The starting design was a nanobody against a DUF2922 domain-containing protein from Eubacteriales.

Target sequence: MPTATQKVVRLVFTVAGGGTFSMTLPSPRADLTQAEVEQVMDLLIEKNIFELPDGDLVAKRDAKIIETVTEDIFDPPVA

Starting nanobody: EVQVVESGGGLVQPGGSLRLSCAASGFSFLLARSEVAWYRQAPGNQHERVAIIDSGGSTEYPDSVKGRFTISRDNAKNTGYLQMNSLKSEDTAVYYCARILKALVPSWRFDYWGQGTQVTVSS

Here is the predicted structure of the unmutated complex.
């Protein structure tokens, strides 16, 4: 049976006004390391490109790779 | 913060050689996975990419420089190089190094450019 795997990476930051901001990105690189993820998050904090209602990104809080596995039991008939 | 500095430009006669360097600092793990690209711009022209090398060492060159220019990189020093041989007057330009940081996903990239180094090929 065909199996489909989808991965996303979810980043969570703290913001200046309090609370958190999270973002989820599709199709992350397969060979990511913790160090690379942390440096991207530091780069995003440094660039400060988001206009968030609660203020700028301040610190890294969390990062996860989320993998969803879909097993195809059957497909619709092919025309 | 990423900083990119080119060096090695100068005046050279036709048929001569130069080796350009592209030193980078900051975000060392992202730099290790970055692409190194060299562009050039002569007065009145648009930027032309003359070489690119990915983190795995795969290279690409346009026909205008293929066989004459060789890009390389030393990841331990975060430095890229462009060896330019058999230089012609049409190679005269300001040469810029770009570091193309590959973020977490293929659709994201962050480009950092140096200020350029002049290469002049003249008799």
């Amino acid at each position: 049976m065909p199996t489909a795997t989808q991965k996303v990476v979810r980043l969570v930051f703290t913001v200046a006004g309090g609370g958190t901001f999270s973002m989820t990105l599709p199709s992350p690189r397969a060979d990511l390391t913790q160090a690379e993820v942390e440096q991207v998050m530091d780069l995003l904090i440094e660039k400060n490109i988001f206009e968030l209602p609660d203020g700028d990104l301040v610190a890294k809080r969390d990062a996860k790779i989320i993998e969803t596995v879909t097993e195809d039991i059957f497909d619709p008939p092919v025309a | 913060e990423v900083q990119v500095v080119e060096s090695g430009g100068g005046l050279v006669q036709p048929g001569g050689s130069l080796r350009l360097s592209c030193a980078a600092s900051g975000f060392s793990f992202l730099l290790a996975r970055s692409e190194v690209a060299w562009y050039r711009q002569a007065p009145g022209n648009q930027h032309e990419r003359v070489a690119i090398i990915d983190s795995g060492g795969s290279t690409e060159y346009p026909d205008s420089v293929k066989g004459r220019f060789t890009i390389s990189r030393d990841n331990a020093k975060n430095t890229g190089y462009l060896q330019m041989n058999s230089l012609k007057s049409e190679d005269t330009a300001v040469y810029y190094c770009a570091r193309i940081l590959k973020a977490l996903v293929p659709s994201w990239r962050f480009d950092y450019w140096g200020q350029g180094t002049q290469v002049t090929v003249s008799s």

All structures and binding effects here were computed, not measured. Numbering is sequential along each chain.

The binder's CDR1 lay along a target helix, with Phe27, Phe29 and Leu30 around target Gln39. From CDR3, Leu104 reached a hydrophobic patch formed by target Val9, Leu11, Leu32, Val37 and Val40, while Trp108 rested on target Met23, Leu25 and Leu44. Each round was built on and compared with the parent, the best design so far.

## Round 1: position 33

The binder received histidine in place of Arg33, which formed salt bridges with target Asp31 and Glu36. Predicted affinity worsened. No reliable pose emerged, but a shorter, mostly neutral histidine probably could not keep those bridges.

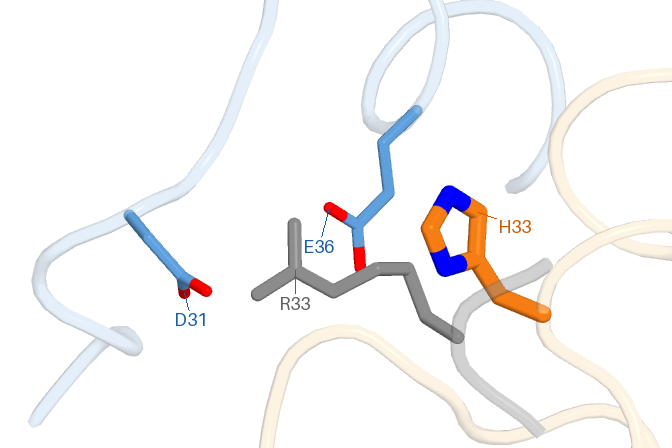
Histidine in place of Arg33 near target Asp31 and Glu36, with the old side chain gray, the new one orange and the target blue. Throughout, dashed lines are the polar contacts of just the one model drawn; some don't hold up in repeat predictions, and the text doesn't count them.

## Round 2: positions 56 and 102

Aspartate went in place of Gly56, which had no steady contact, and leucine in place of Lys102, which lay against the like-charged target Arg29. Weaker binding was computed. The pose was uncertain, leaving the cause unexplained.

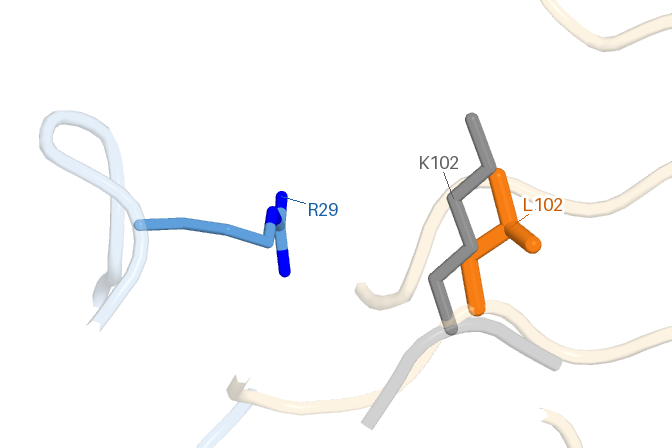
Leucine in place of Lys102 beside target Arg29.

## Round 3: positions 27 and 110

This variant had leucine in place of Phe27, which touched target Gln39, Asp42, Leu43 and Glu46, and valine in place of Phe110, which touched target Leu43. Its modelled affinity declined. It could not be placed confidently, though two smaller side chains may have covered the helix less well.

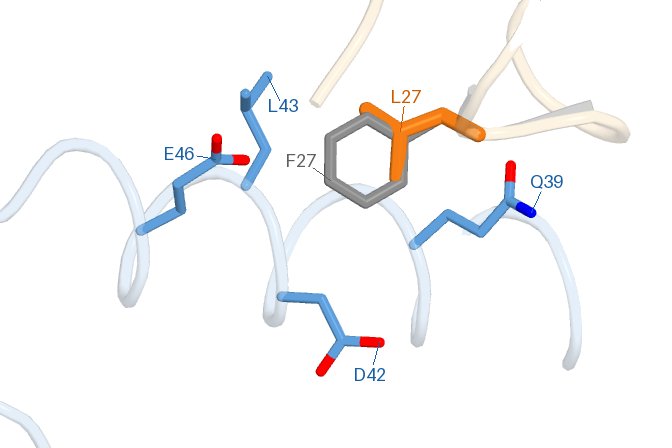
Leucine in place of Phe27 near target Gln39, Asp42, Leu43 and Glu46.

## Round 4: positions 28 and 112

Phenylalanine went in place of Ser28, whose backbone hydrogen-bonded to target Gln39, and arginine in place of Tyr112, which rested on target Lys47. The prediction was impaired binding. No dependable pose resulted, but arginine may have been repelled by that lysine.

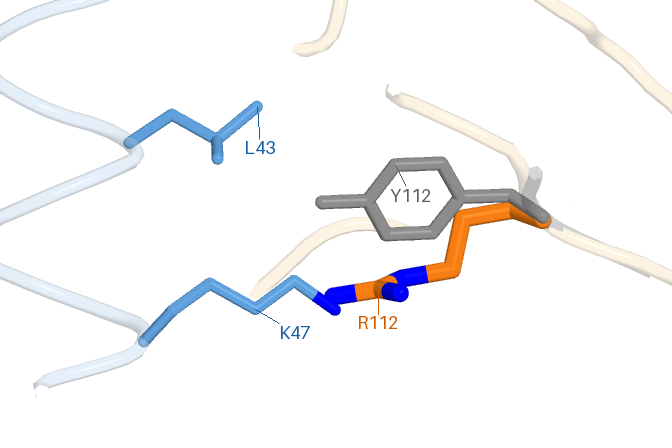
Arginine in place of Tyr112, overlaid on the parent's pose near target Leu43 and Lys47.

## Round 5: positions 29 and 112

The substitutions were valine in place of Phe29, which touched target Ala35, Glu36 and Gln39, and leucine in place of Tyr112, the neighbour of target Lys47. The pair was predicted to be beneficial, and this variant became the parent.

Val29 kept its contacts except target Ala35, and Leu112 only grazed the target. The binder's Val2 gained a backbone hydrogen bond to target Glu46, while its Ser28 and Arg33 each lost a hydrogen bond. These mixed changes did not explain the gain.

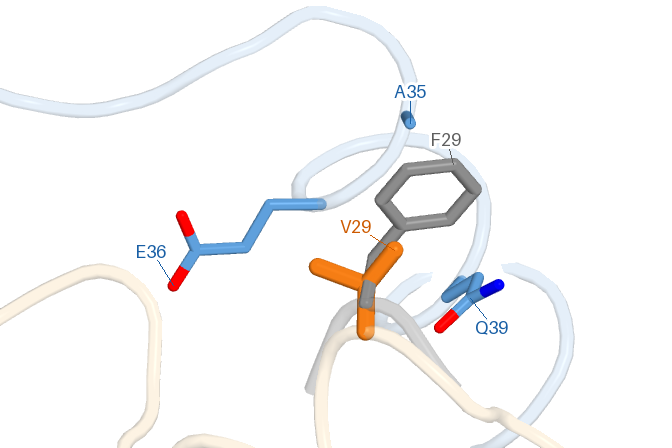
Valine in place of Phe29 near target Ala35, Glu36 and Gln39.

## Round 6: positions 33 and 104

Glutamate went in place of Arg33, the partner of target Asp31 and Glu36, and isoleucine in place of Leu104, which sat in the hydrophobic patch. Predicted affinity worsened sharply, with no reliable pose. The reversed charge probably repelled the acidic pair, and isoleucine's branching near the backbone may have fitted poorly.

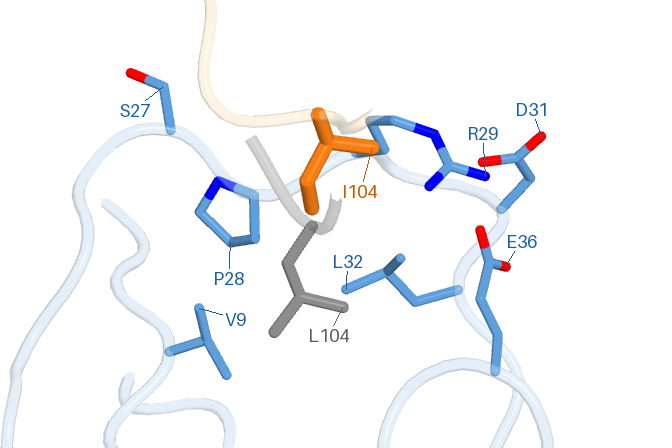
Isoleucine in place of Leu104, overlaid on the parent's pose near target Val9, Arg29 and Leu32.

## Round 7: positions 27 and 102

Tyrosine was put in place of both Phe27, on the target helix, and Lys102, now barely reaching target Arg29. Computed binding was about the same, so the parent stayed. Tyr27 kept the ring's contacts and hydrogen-bonded to target Glu46 and the Asp42 backbone, while Tyr102 made only glancing contact. The new bonds may merely have replaced bonds to water.

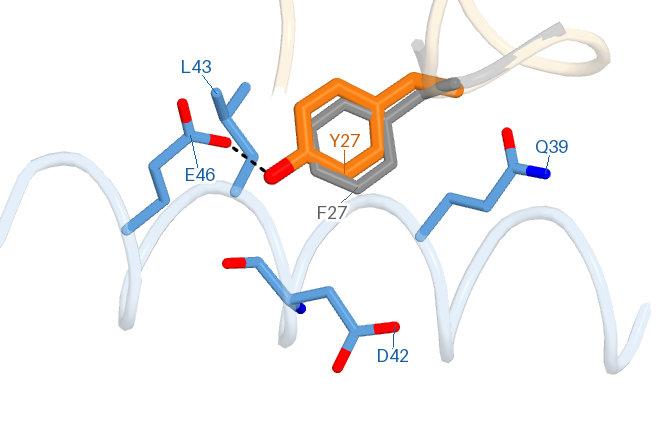
Tyrosine in place of Phe27 near target Gln39, Asp42, Leu43 and Glu46.

## Round 8: positions 103 and 104

This variant had glutamine in place of Ala103 and glutamate in place of Leu104. Both old residues hydrogen-bonded to target Arg29 through their backbones, and Leu104 occupied the hydrophobic patch. Modelled affinity declined steeply. The pose was uncertain, but burying a charge among nonpolar side chains was probably costly.

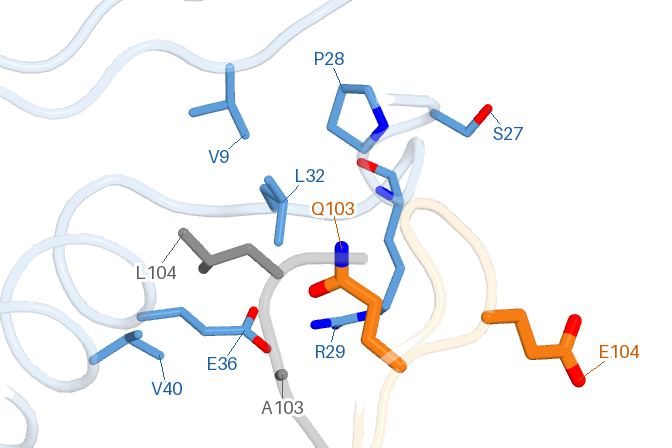
Glutamine in place of Ala103 and glutamate in place of Leu104, overlaid on the parent's pose near target Val9, Arg29 and Val40.

## Round 9: position 105

Threonine went in place of Val105, which touched target Leu25, Ser27 and Pro28. The prediction was improved binding, and the substitution was carried forward.

Thr105 still met target Leu25 and Ser27. The binder's Ser28 regained its bond to target Gln39, although Leu104 lost touch with target Leu32. Threonine is shaped like valine, and its hydroxyl may better suit this partly polar edge of the site.

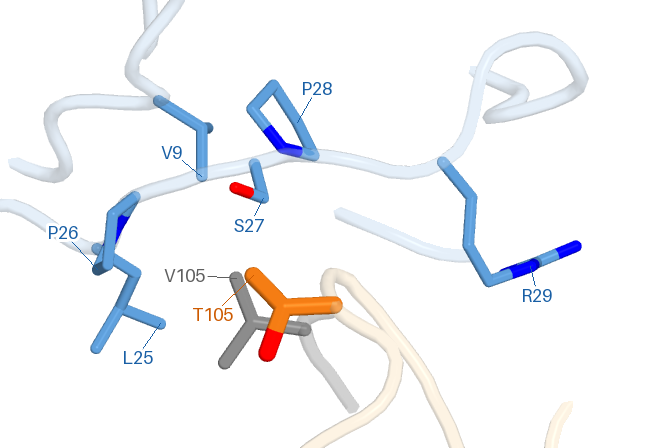
Threonine in place of Val105 near target Leu25, Ser27 and Pro28.

## Round 10: positions 27 and 110

The binder received leucine in place of Phe27, on the target helix, and histidine in place of Phe110, now against target Leu43, Lys47 and Ile49. The pair was predicted to be detrimental. Leu27 no longer reached target Asp42 or Glu46, and His110 kept only target Leu43, suggesting that reduced coverage was the cost.

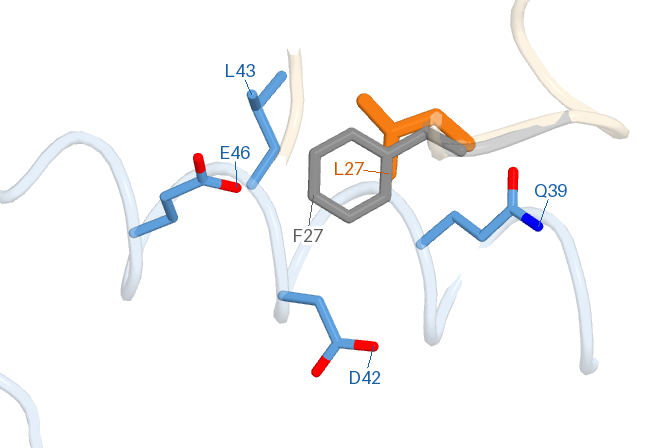
Leucine in place of Phe27 beside target Gln39, Asp42, Leu43 and Glu46.

## Round 11: position 30

Tyrosine went in place of Leu30, which touched target Gln39, Val40 and Leu43. Predicted affinity worsened. Tyr30 still met target Gln39 and Val40, but both it and the binder's Ser28 lost their backbone bonds to Gln39. The bulky ring probably displaced CDR1.

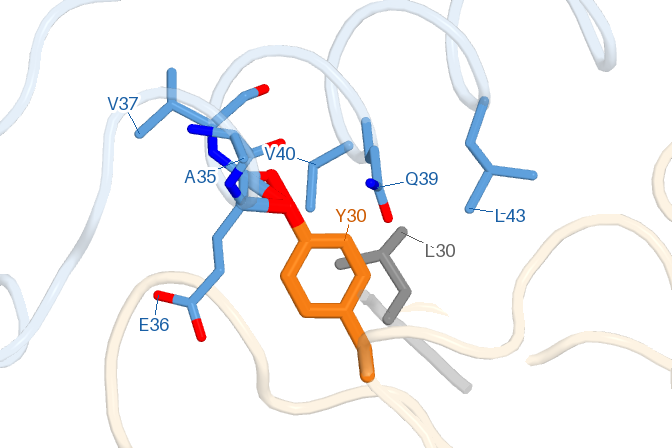
Tyrosine in place of Leu30 near target Gln39, Val40 and Leu43.

## Round 12: positions 30 and 110

The substitutions were isoleucine in place of Leu30, on target Gln39, Val40 and Leu43, and valine in place of Phe110, on target Leu43, Lys47 and Ile49. Much weaker binding was computed. Ile30 stayed on the helix with its backbone bond intact, whereas Val110 scarcely reached target Leu43. The missing ring was the likelier cause, though neither change was tested alone.

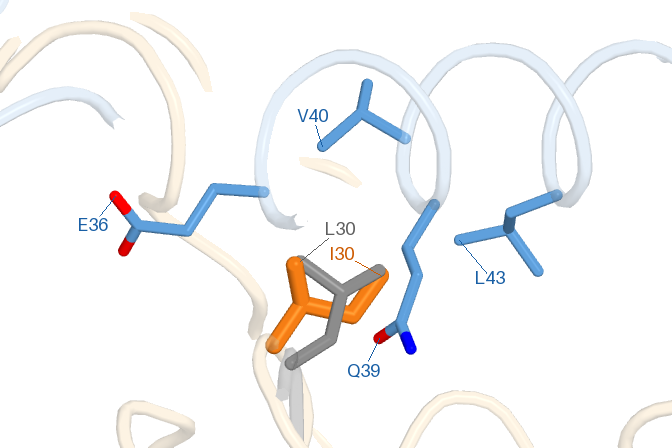
Isoleucine in place of Leu30 near target Glu36, Gln39, Val40 and Leu43.

## Round 13: positions 27 and 29

This variant had leucine in place of Phe27, on the target helix, and alanine in place of Val29, on target Glu36 and Gln39. Modelled affinity held roughly steady, and the parent was retained. Leu27 again lost target Asp42 and Glu46, while Ala29 settled against target Ala35 and Glu36. The effects may have cancelled, or both may have been small.

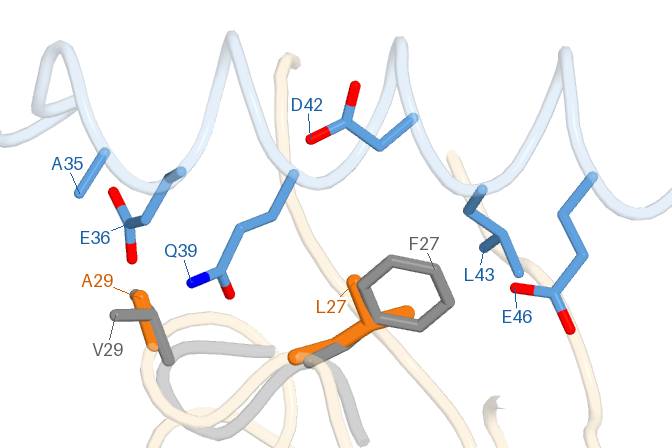
Leucine in place of Phe27 and alanine in place of Val29 near target Ala35, Glu36, Gln39 and Leu43.

## Round 14: positions 29 and 103

Alanine went in place of Val29, on target Glu36 and Gln39, and methionine in place of Ala103, which touched target Glu36. The prediction was improved binding, and both substitutions passed into the parent.

Ala29 met target Ala35 and Glu36. Met103 reached target Val40 and Leu43 and made a backbone hydrogen bond to target Arg29, and the binder's Arg33 regained its bond to the backbone of target Asp31. Methionine plausibly covered more nonpolar surface while alanine let CDR1 sit closer, but their effects were not separated.

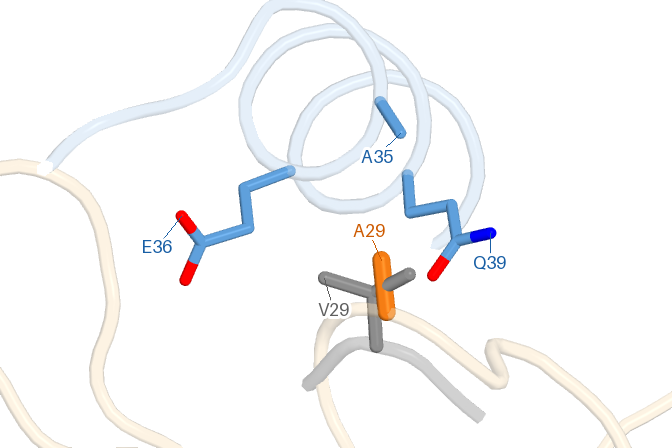
Alanine in place of Val29 near target Ala35, Glu36 and Gln39.

## Round 15: positions 30 and 103

The binder received histidine in place of Leu30, on target Glu36, Gln39 and Val40, and leucine in place of Met103, on target Val40 and Leu43. The pair was predicted to be strongly detrimental. No trustworthy pose emerged, but a polar ring and a branched chain may have disrupted packing around target Val40.

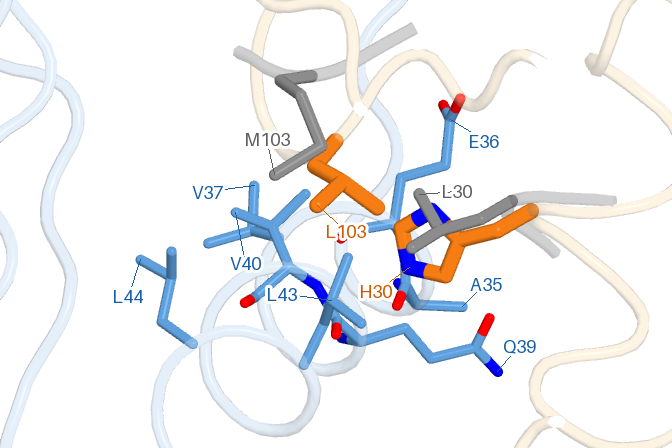
Histidine in place of Leu30 and leucine in place of Met103, overlaid on the parent's pose near target Gln39, Val40 and Leu43.

## Round 16: positions 29 and 104

Valine went in place of Ala29, on target Ala35 and Glu36, and alanine in place of Leu104, in the hydrophobic patch. Predicted affinity worsened greatly, and the pose was uncertain. Earlier parents had tolerated Val29, so leaving the patch unfilled was the likelier cause.

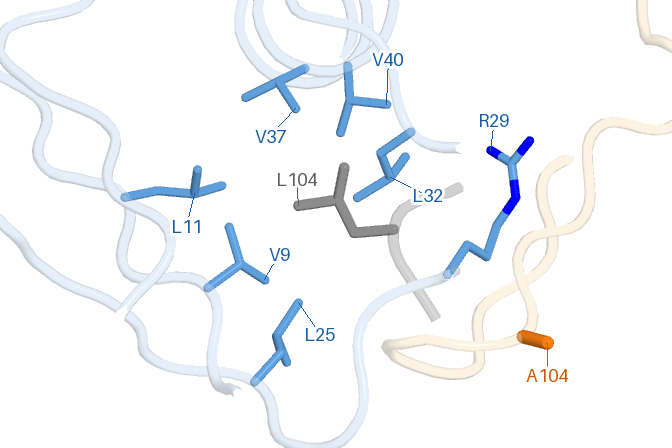
Alanine in place of Leu104, overlaid on the parent's pose near target Val9, Leu11, Leu32, Val37 and Val40.

## Round 17: position 28

Threonine was put in place of Ser28, whose backbone bonded to target Gln39. Computed binding was essentially unaltered, and the parent stayed. Thr28 kept that bond, which presumably depended little on the added methyl group.

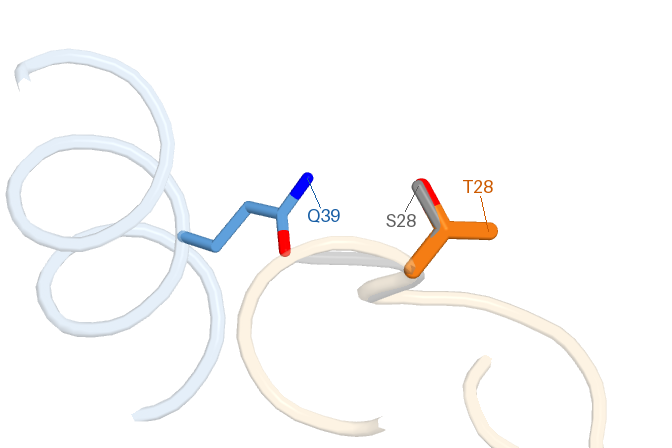
Threonine in place of Ser28 beside target Gln39.

## Round 18: positions 28 and 104

This variant had tyrosine in place of Ser28, bonded to target Gln39, and phenylalanine in place of Leu104, in the hydrophobic patch. Modelled affinity declined sharply. Both positions kept their contacts, and Tyr28 also leaned on target Gln39. However, the binder's Arg33 lost its bond to the backbone of target Asp31, and Thr105 left target Leu25. Crowding by the larger rings was possible, but the contacts did not explain so large a drop.

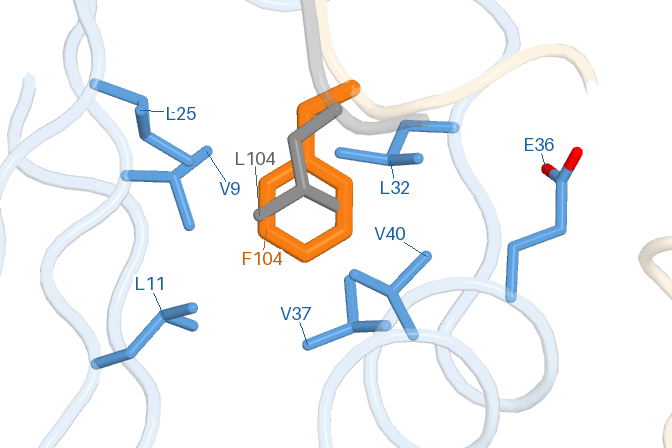
Phenylalanine in place of Leu104 near target Val9, Leu11, Leu25, Leu32, Val37 and Val40.

## The best design

The round 14 variant ranked best, with predicted binding far better than the start. It carried alanine in place of Phe29, methionine in place of Ala103, threonine in place of Val105 and leucine in place of Tyr112, and its interface was modelled with confidence.

Final nanobody: EVQVVESGGGLVQPGGSLRLSCAASGFSALLARSEVAWYRQAPGNQHERVAIIDSGGSTEYPDSVKGRFTISRDNAKNTGYLQMNSLKSEDTAVYYCARILKMLTPSWRFDLWGQGTQVTVSS

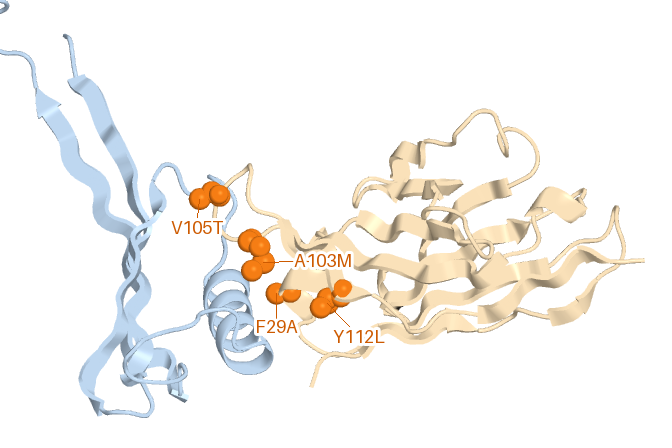
The final complex, with the target pale blue, the binder pale orange and side chains that differ from the start as orange spheres.

## What this target wants

The predictions favored a binder with leucine at 104, filling the hydrophobic patch and pairing backbones with target Arg29. In CDR1 they favored Leu30 against the helix, backbone hydrogen bonds to target Gln39, and Arg33 facing target Asp31 and Glu36. Aromatic rings at binder positions 27 and 110 covered the helix around target Leu43, with 27 appearing the more tolerant. Threonine was preferred to valine at 105, and a small residue at 29 did well together with methionine at 103.

The predictions argued against tyrosine at 30, a smaller side chain at 110 and losing the positive charge at 33. Above all, they argued against changing the size, branching or charge of Leu104: every such variant ranked far worse, although each also carried a second substitution.